# Side-chain recognition between a minibinder and the chaperone FliS

The surface covered by this binder is largely helical, with aliphatic and aromatic side chains interspersed with glycines and charged groups. It belongs to the flagellar secretion chaperone FliS from Burkholderiales, and the 90-residue minibinder meets it with two helices. All structures and effects on binding described here are a computational model's estimates, presumably reasonable but not measured.

Target sequence: MFSSTGFSKANAYRQVGVHSGVEDASPHMLIQMLFDGLFQSLNAARGAIERGDIEEKGQLISRSVRILQEGLIMGLDMEKGGELAANLRLLYDYCVAQLTKANLHSDASLVEEVIGVLQPVAQGWKEIGSQVDTVARGD

Starting binder sequence: MSEEEERELKRELRRLAIEFGRGYREYMGQIYALLVAIRELKRRGDPEDEEVLRELEEELEEKIKEAYEFLVRVTRRMARVIEKLREAER

Predicted structure:
């Protein structure tokens, strides 16, 4: 007996979705989680630079870059977002470049620059979240 | 480019980010308020609400276009500032 003919791809995908819980999070909430994680990591990196902790600084800046590249940049819908998505990509790419320089030179001011640019963007996003959840529920 | 010019460009980028966040919040707040109203009227299904529903749907579409155009304008200015900052490096 080699066949699992009782299973279909649809059932397998349904089981993964139920166990992961990722399909239940709104796209807005996922972006907010990425921003929250990013700022936590950036603030910690600034502290590591100030303490002279080179190993911790490198780990935290690398985490921040991964959140930008793998979360925020890869989460952009370049086809549906048009020029807006393209411009946001450039902003995020700029931030990655500044963080790379901050790591190379142990320069906390470059980390602060990135926080100063991204925090207003994230704050606007955060303030809308409760309204989005209300509409999405459809009550 | 002088150090003062670079600092001015970075301040402009931060100012544009603030403009982005404020505008995003304001437009999205208006859009979601319209969506809530439209959904409630559709749930009720009252034929007397059909004209108002049509007007709200038109306002929603227009507000979405306004929001997108605003955000494009702000981010386009950000892109130009970033371009100038990158040119100064090579």

Binder helix 1 runs along the target from E113, past V117, P120 and G124, to I128 and V132. Helix 2 covers target L84, N87, L91 and Y94, with salt bridges to E83 and K101. Each candidate makes substitutions in the working design, meaning the best binder so far, and is compared with it.

1. Computationally, the binder carrying L13Q and M78S binds less favorably than the working design. Binder L13 rests against target Y94 and V117, whereas glutamine keeps only V117. Position 78 merely grazes target L91 with either side chain, so the likelier cost is the lost nonpolar cover on Y94.

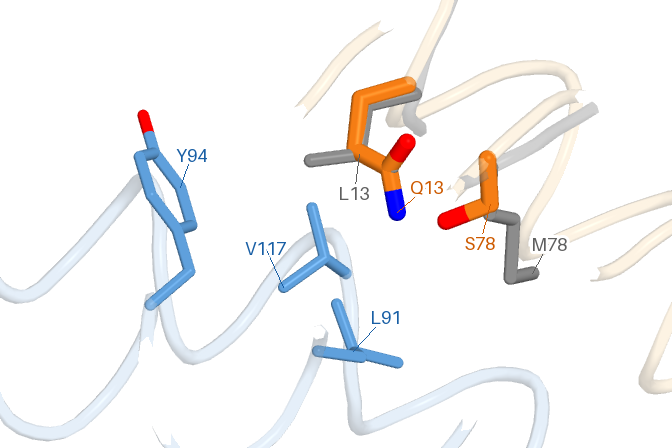
L13Q and M78S beside target L91, Y94 and V117, with old side chains gray, new ones orange and target residues blue. Throughout, dashed lines are the polar contacts of just the one model drawn; the text follows the consensus of the predictions, so the two can differ.

2. Predicted binding by the A17Y, R76A variant trails far behind that of the working design. Binder A17 sits against target V117 and P120, and binder R76 pairs with target E83. Tyrosine may be too large for its site, and alanine cannot form the salt bridge, but the candidate cannot be placed reliably on the target, so both explanations are conjecture.

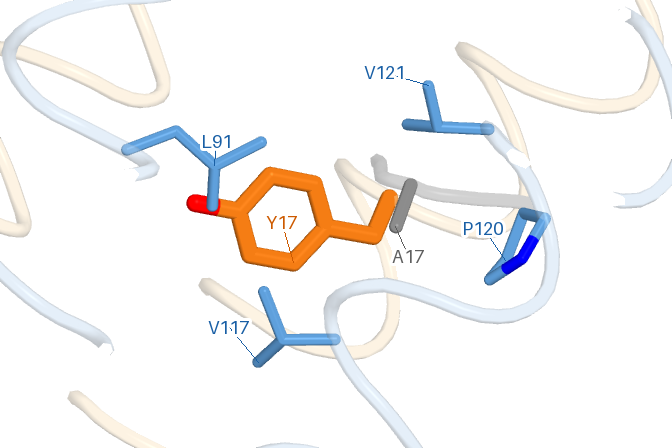
A17Y with target L91, V117, P120 and V121.

3. Applied together, A17I and I18R are predicted to be highly detrimental to binding. Isoleucine retains target V117 and P120 and adds L91, while arginine still meets P120. However, the binder shifts, and its L13 loses target V117. A larger residue at 17 may wedge the helices out of register, though the new charge at 18 could also contribute.

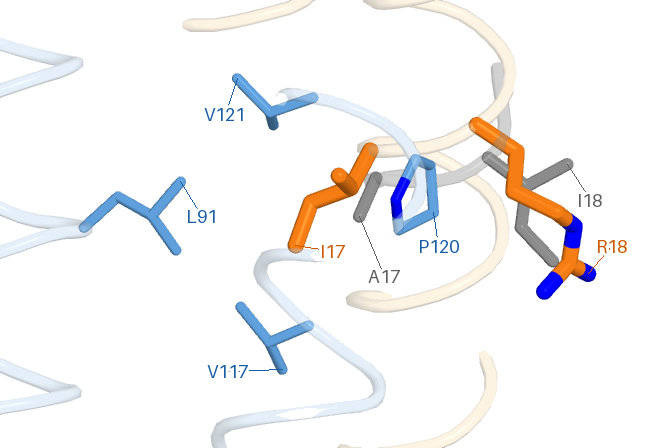
A17I and I18R near target L91, V117, P120 and V121.

4. G21F with R76S: modelled binding deteriorates versus the working design. Binder G21 only skims the target, whereas phenylalanine presses on target P120, Q123, G124 and E127, and neighboring binder F20 loses target L88. Serine exchanges the salt bridge for hydrogen bonds to target E83 and N87. Either crowding or the lost charge pair could outweigh the added contact.

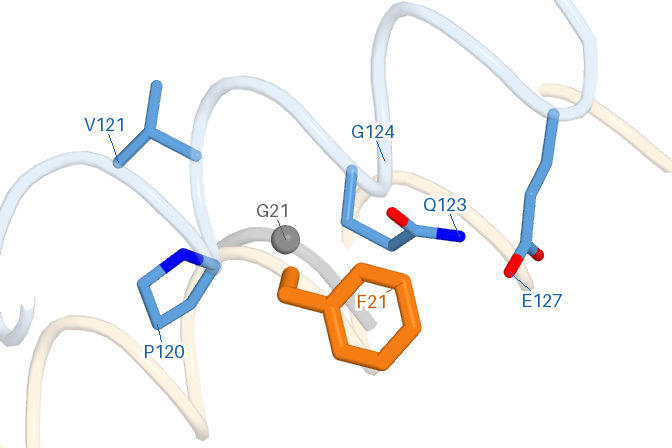
G21F with target P120, Q123, G124 and E127.

5. L13F yields a binder expected to grip the target less firmly than the working design does. The ring keeps target Y94 and V117 and reaches L91, but the binder moves on the surface. Since this substitution stands alone, it suggests that leucine's size and shape matter as well as its hydrophobicity.

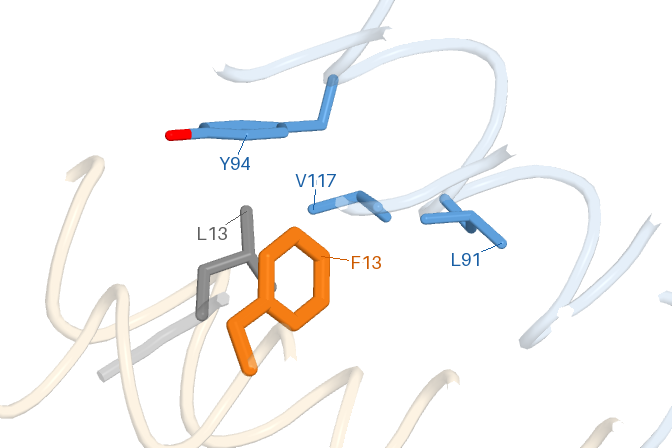
L13F among target L91, Y94 and V117.

6. Computationally, the binder carrying V52K binds more favorably than the working design. Neither valine nor lysine at this helix 2 position makes a persistent contact with the target, so the interface does not explain the gain. V52K is carried forward.

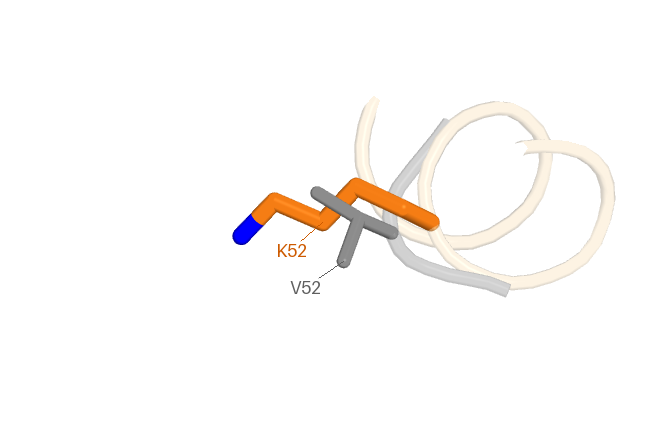
V52K, with no target residue near enough to be drawn.

7. Predicted binding by the R25V, V36R variant surpasses that of the working design. Position 25 gives up a salt bridge to target E127, and the compact valine settles against target G124, E127 and I128. Arginine at 36 touches target V135 more lightly than valine does, but binder Y32 and L35 now meet V135, and binder R39 hydrogen-bonds to the backbone of target T134. Broader nonpolar contact plausibly repays the lost charge pair. Both substitutions are kept, their separate contributions unknown.

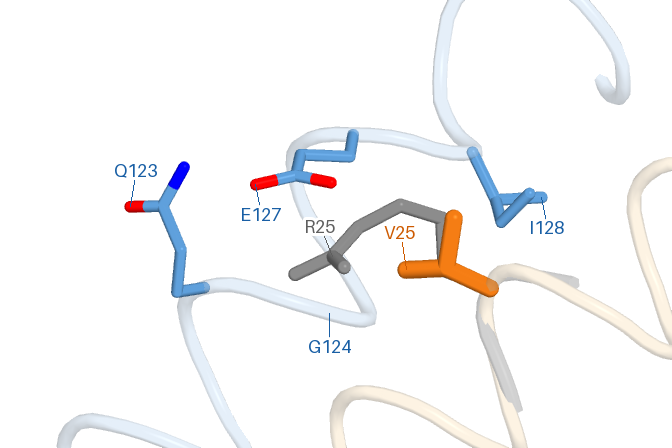
R25V beside target Q123, G124, E127 and I128.

8. Applied to this binder, F20Q and L71H are predicted to be strongly detrimental. Binder F20 spans target L88 and V121, while glutamine reaches only V121. Histidine at 71 remains against target L84, and binder L35 and R39 lose their holds on target V135 and T134. Both substitutions put polar groups against hydrocarbon, where they probably shed water with little compensation.

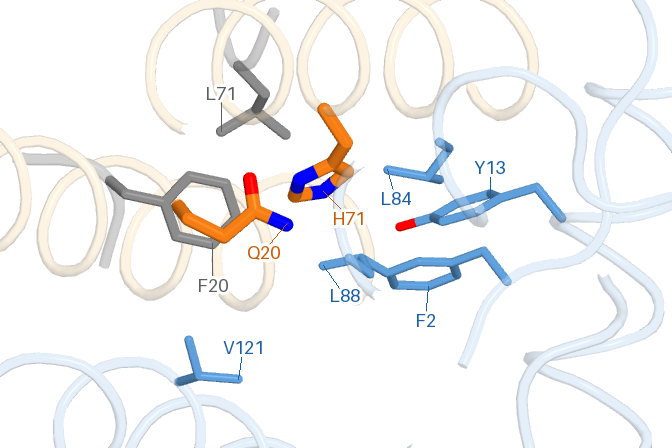
F20Q and L71H with target Y13, L84, L88 and V121.

9. Y24Q with I82Y: computed binding deteriorates sharply versus the working design. The ring of binder Y24 lies across target G124, W125 and I128, of which glutamine retains only I128. Tyrosine at 82 keeps target Y94 but trades L91 for L90. Losing a flat ring over the backbone exposed at glycine may be costly, although either substitution could be responsible.

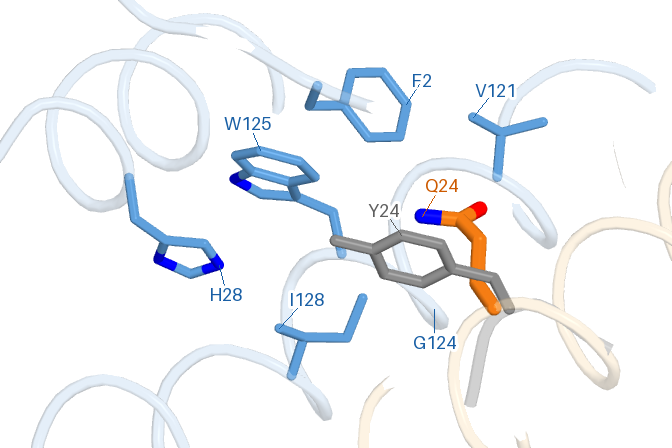
Y24Q near target V121, G124, W125 and I128.

10. R14N and G21D yield a binder expected to grip far less firmly than the working design. Asparagine at 14 loosens the contact with target G116. Aspartate at 21 meets target P120 and hydrogen-bonds to the backbone of G124, but confining a charge between the helices may cost more than that bond returns. Like candidate 4, this suggests that position 21 has little room.

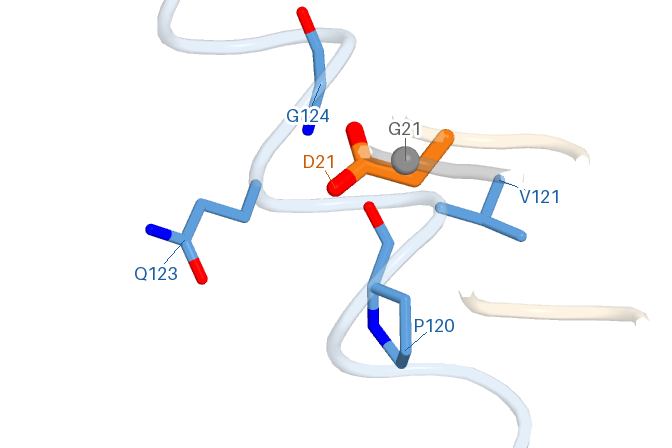
G21D with target P120, V121, Q123 and G124.

11. Computationally, the binder carrying F20L and L85V binds comparably to the working design, which stays unchanged. Leucine at 20 loses target L88 and only brushes V121, while valine at 85 preserves the contact with target Y94. The full reach of phenylalanine thus seems dispensable, and the penalty in candidate 8 more likely reflects polarity at 20, histidine at 71, or both.

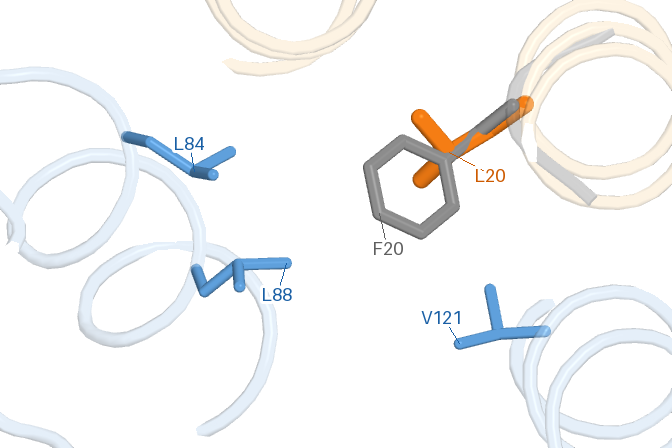
F20L beside target L84, L88 and V121.

12. Predicted binding by the Y24F variant resembles that of the working design. Phenylalanine covers target G124, W125 and I128 as tyrosine does and adds target F2, although binder V25 and Y32 lose target I128. The hydroxyl appears unnecessary as long as the ring remains. The substitution is not adopted.

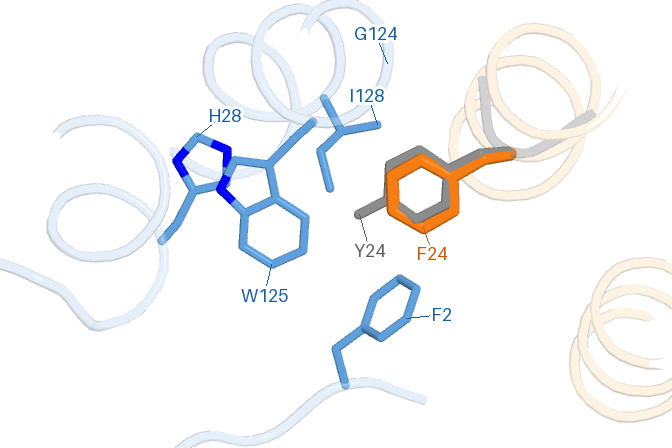
Y24F with target F2, G124, W125 and I128.

13. Applied to this binder, R39N is predicted to be neutral for binding. Arginine hydrogen-bonds to the backbone of target T134 and lies against G138, whereas asparagine only grazes target K9 and V135. That bond, near the end of the target chain, apparently contributes little. The working design retains R39.

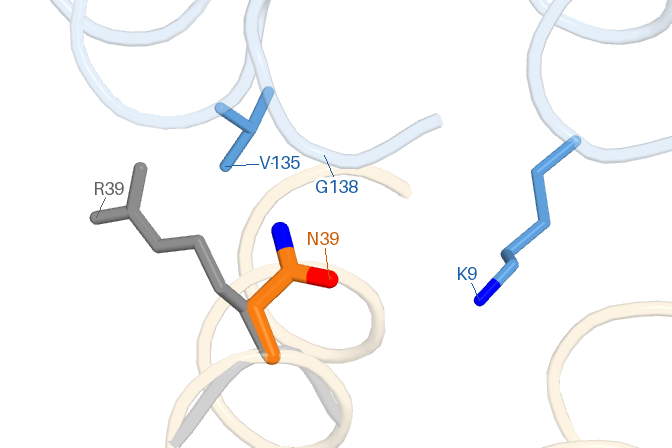
R39N near target K9, V135 and G138, with the old binder superimposed on the new pose.

14. Y24I with R86V: modelled binding declines versus the working design. Isoleucine keeps target I128 but leaves G124 and W125, while position 86 loses only glancing contact with target L90 and Y94. Read alongside glutamine and phenylalanine at 24, this points to a preference for an aromatic face that a branched chain cannot supply, though R86V may share the cost.

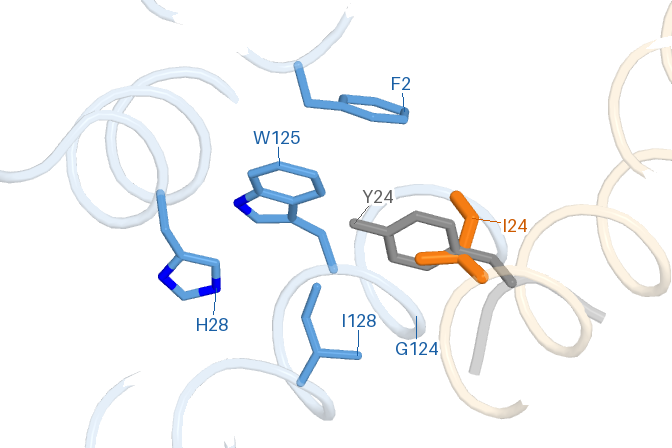
Y24I with target F2, G124, W125 and I128.

15. K10R and R39F yield a binder expected to grip about as firmly as the working design. Arginine at 10 conserves the salt bridge to target E113. Phenylalanine at 39 replaces the backbone hydrogen bond with nonpolar contact on target Y13, V16 and V135, and binder L35 changes partners from target V135 to A12 and Y13. The exchanges seem to balance, and neither substitution is kept.

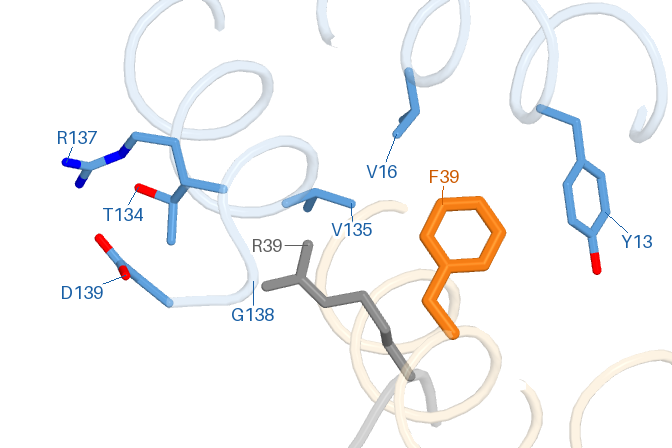
R39F among target Y13, V16, T134, V135 and G138.

16. Computationally, the binder carrying L13Q and R76S compares unfavorably with the working design. Here binder L13 contacts target L91, Y94 and V117, and glutamine again holds only V117. Serine at 76 hydrogen-bonds to target E83 and N87 in place of the salt bridge. These losses echo candidates 1 and 4, but their costs cannot be separated.

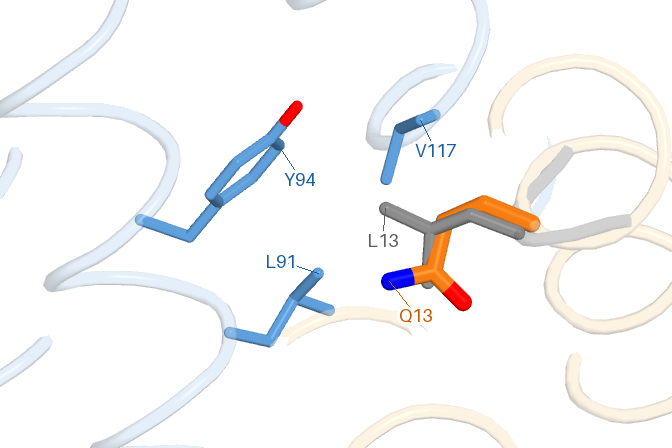
L13Q beside target L91, Y94 and V117.

17. Predicted binding by the G29T, I64E variant exceeds that of the working design. Binder G29 scarcely reaches the target, and I64 has no lasting contact. Threonine now hydrogen-bonds to target Q131, while glutamate lies against target G6 and F7 and hydrogen-bonds to the F7 backbone. Binder Y68 also gains target K9. Recruiting idle positions into polar contacts probably extends the interface, though neither substitution is tested alone. Both are carried forward.

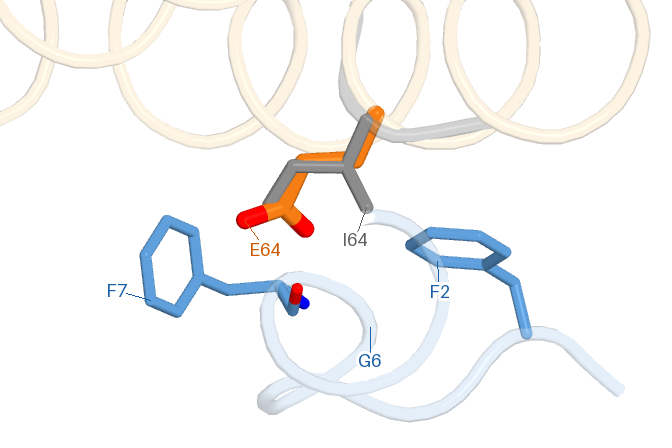
I64E with target F2, G6 and F7.

18. Applied together, K10A and R14A are predicted to be neutral for binding. Alanine at 10 still touches target E113 but forms no salt bridge, and alanine at 14 leaves target G116 for a faint contact with V117. The long, flexible side chains seem to add little, which also makes G21D the likelier liability in candidate 10. Neither alanine is adopted.

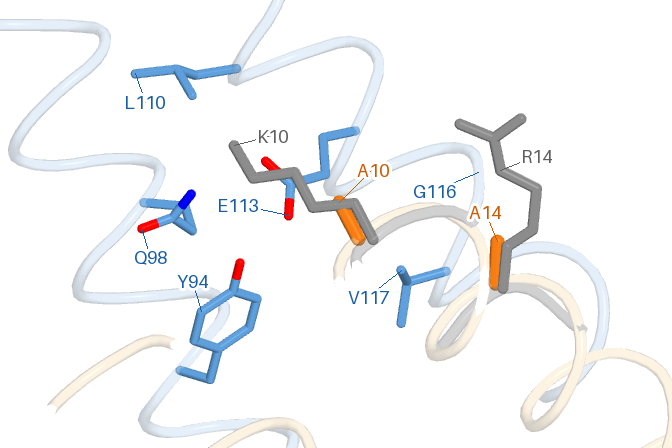
K10A and R14A near target E113, G116 and V117.

19. L35Y with M78I: computed binding holds steady versus the working design. Binder L35 rests on target F7, whereas tyrosine hydrogen-bonds to that residue's backbone and meets target V135. Isoleucine at 78 fits more closely against target L91 than methionine does, but binder A17 loses target P120. Gains and losses may cancel, and the working design stands.

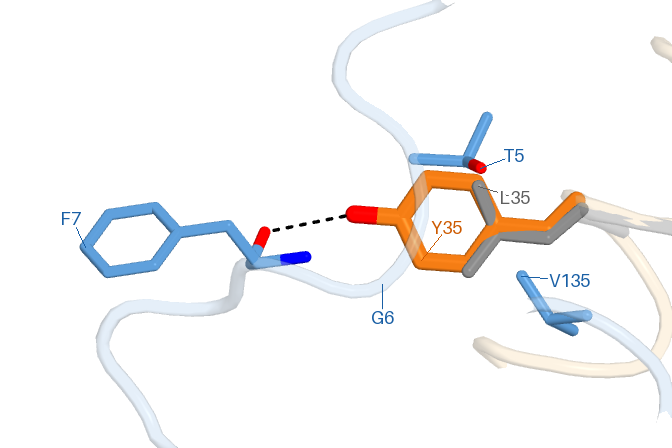
L35Y with target T5, G6, F7 and V135.

The best design overall is candidate 17, which carries R25V, G29T, V36R, V52K and I64E and is predicted to bind far better than the starting binder.

Final binder sequence: MSEEEERELKRELRRLAIEFGRGYVEYMTQIYALLRAIRELKRRGDPEDEEKLRELEEELEEKEKEAYEFLVRVTRRMARVIEKLREAER

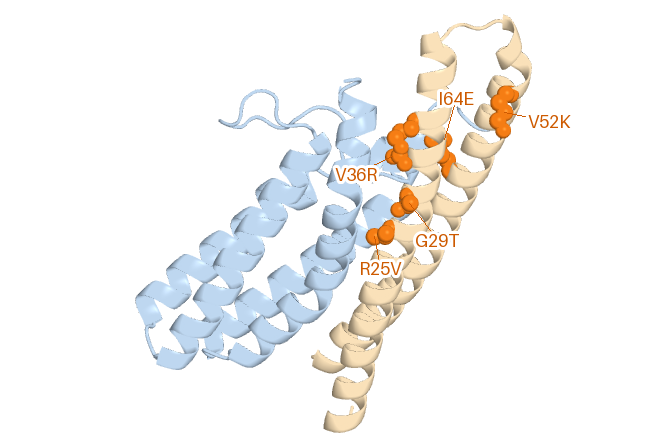
The final complex, with the target pale blue, the binder pale orange and side chains that differ from the start shown as orange spheres.

Against this face of FliS, the predictions favor a closely fitted, nonpolar center on binder helix 1. That means leucine at 13 against target Y94 and V117, a nonpolar residue at 20 near target V121, and an aromatic ring at 24 over target G124, W125 and I128. Small residues appear best at binder positions 17 and 21, beside target P120. On helix 2, the favored designs keep L71 against target L84, I82 against target L91 and Y94, and R76 paired with target E83. Most of these preferences are inferred from paired substitutions.

Around that center, the predictions favor binder V25 against target I128 in company with R36, and binder T29 and E64 together as hydrogen-bonding partners for target Q131 and the F7 backbone. Lysine at 52 is favored without an evident contact, while binder positions 10, 14, 35, 39, 78 and 85 each tolerate some change. The substitutions to avoid, by the same predictions, are those that add bulk at 13, 17 or 21, put polar groups on the nonpolar center, or remove the ring at 24, even when they create new contacts.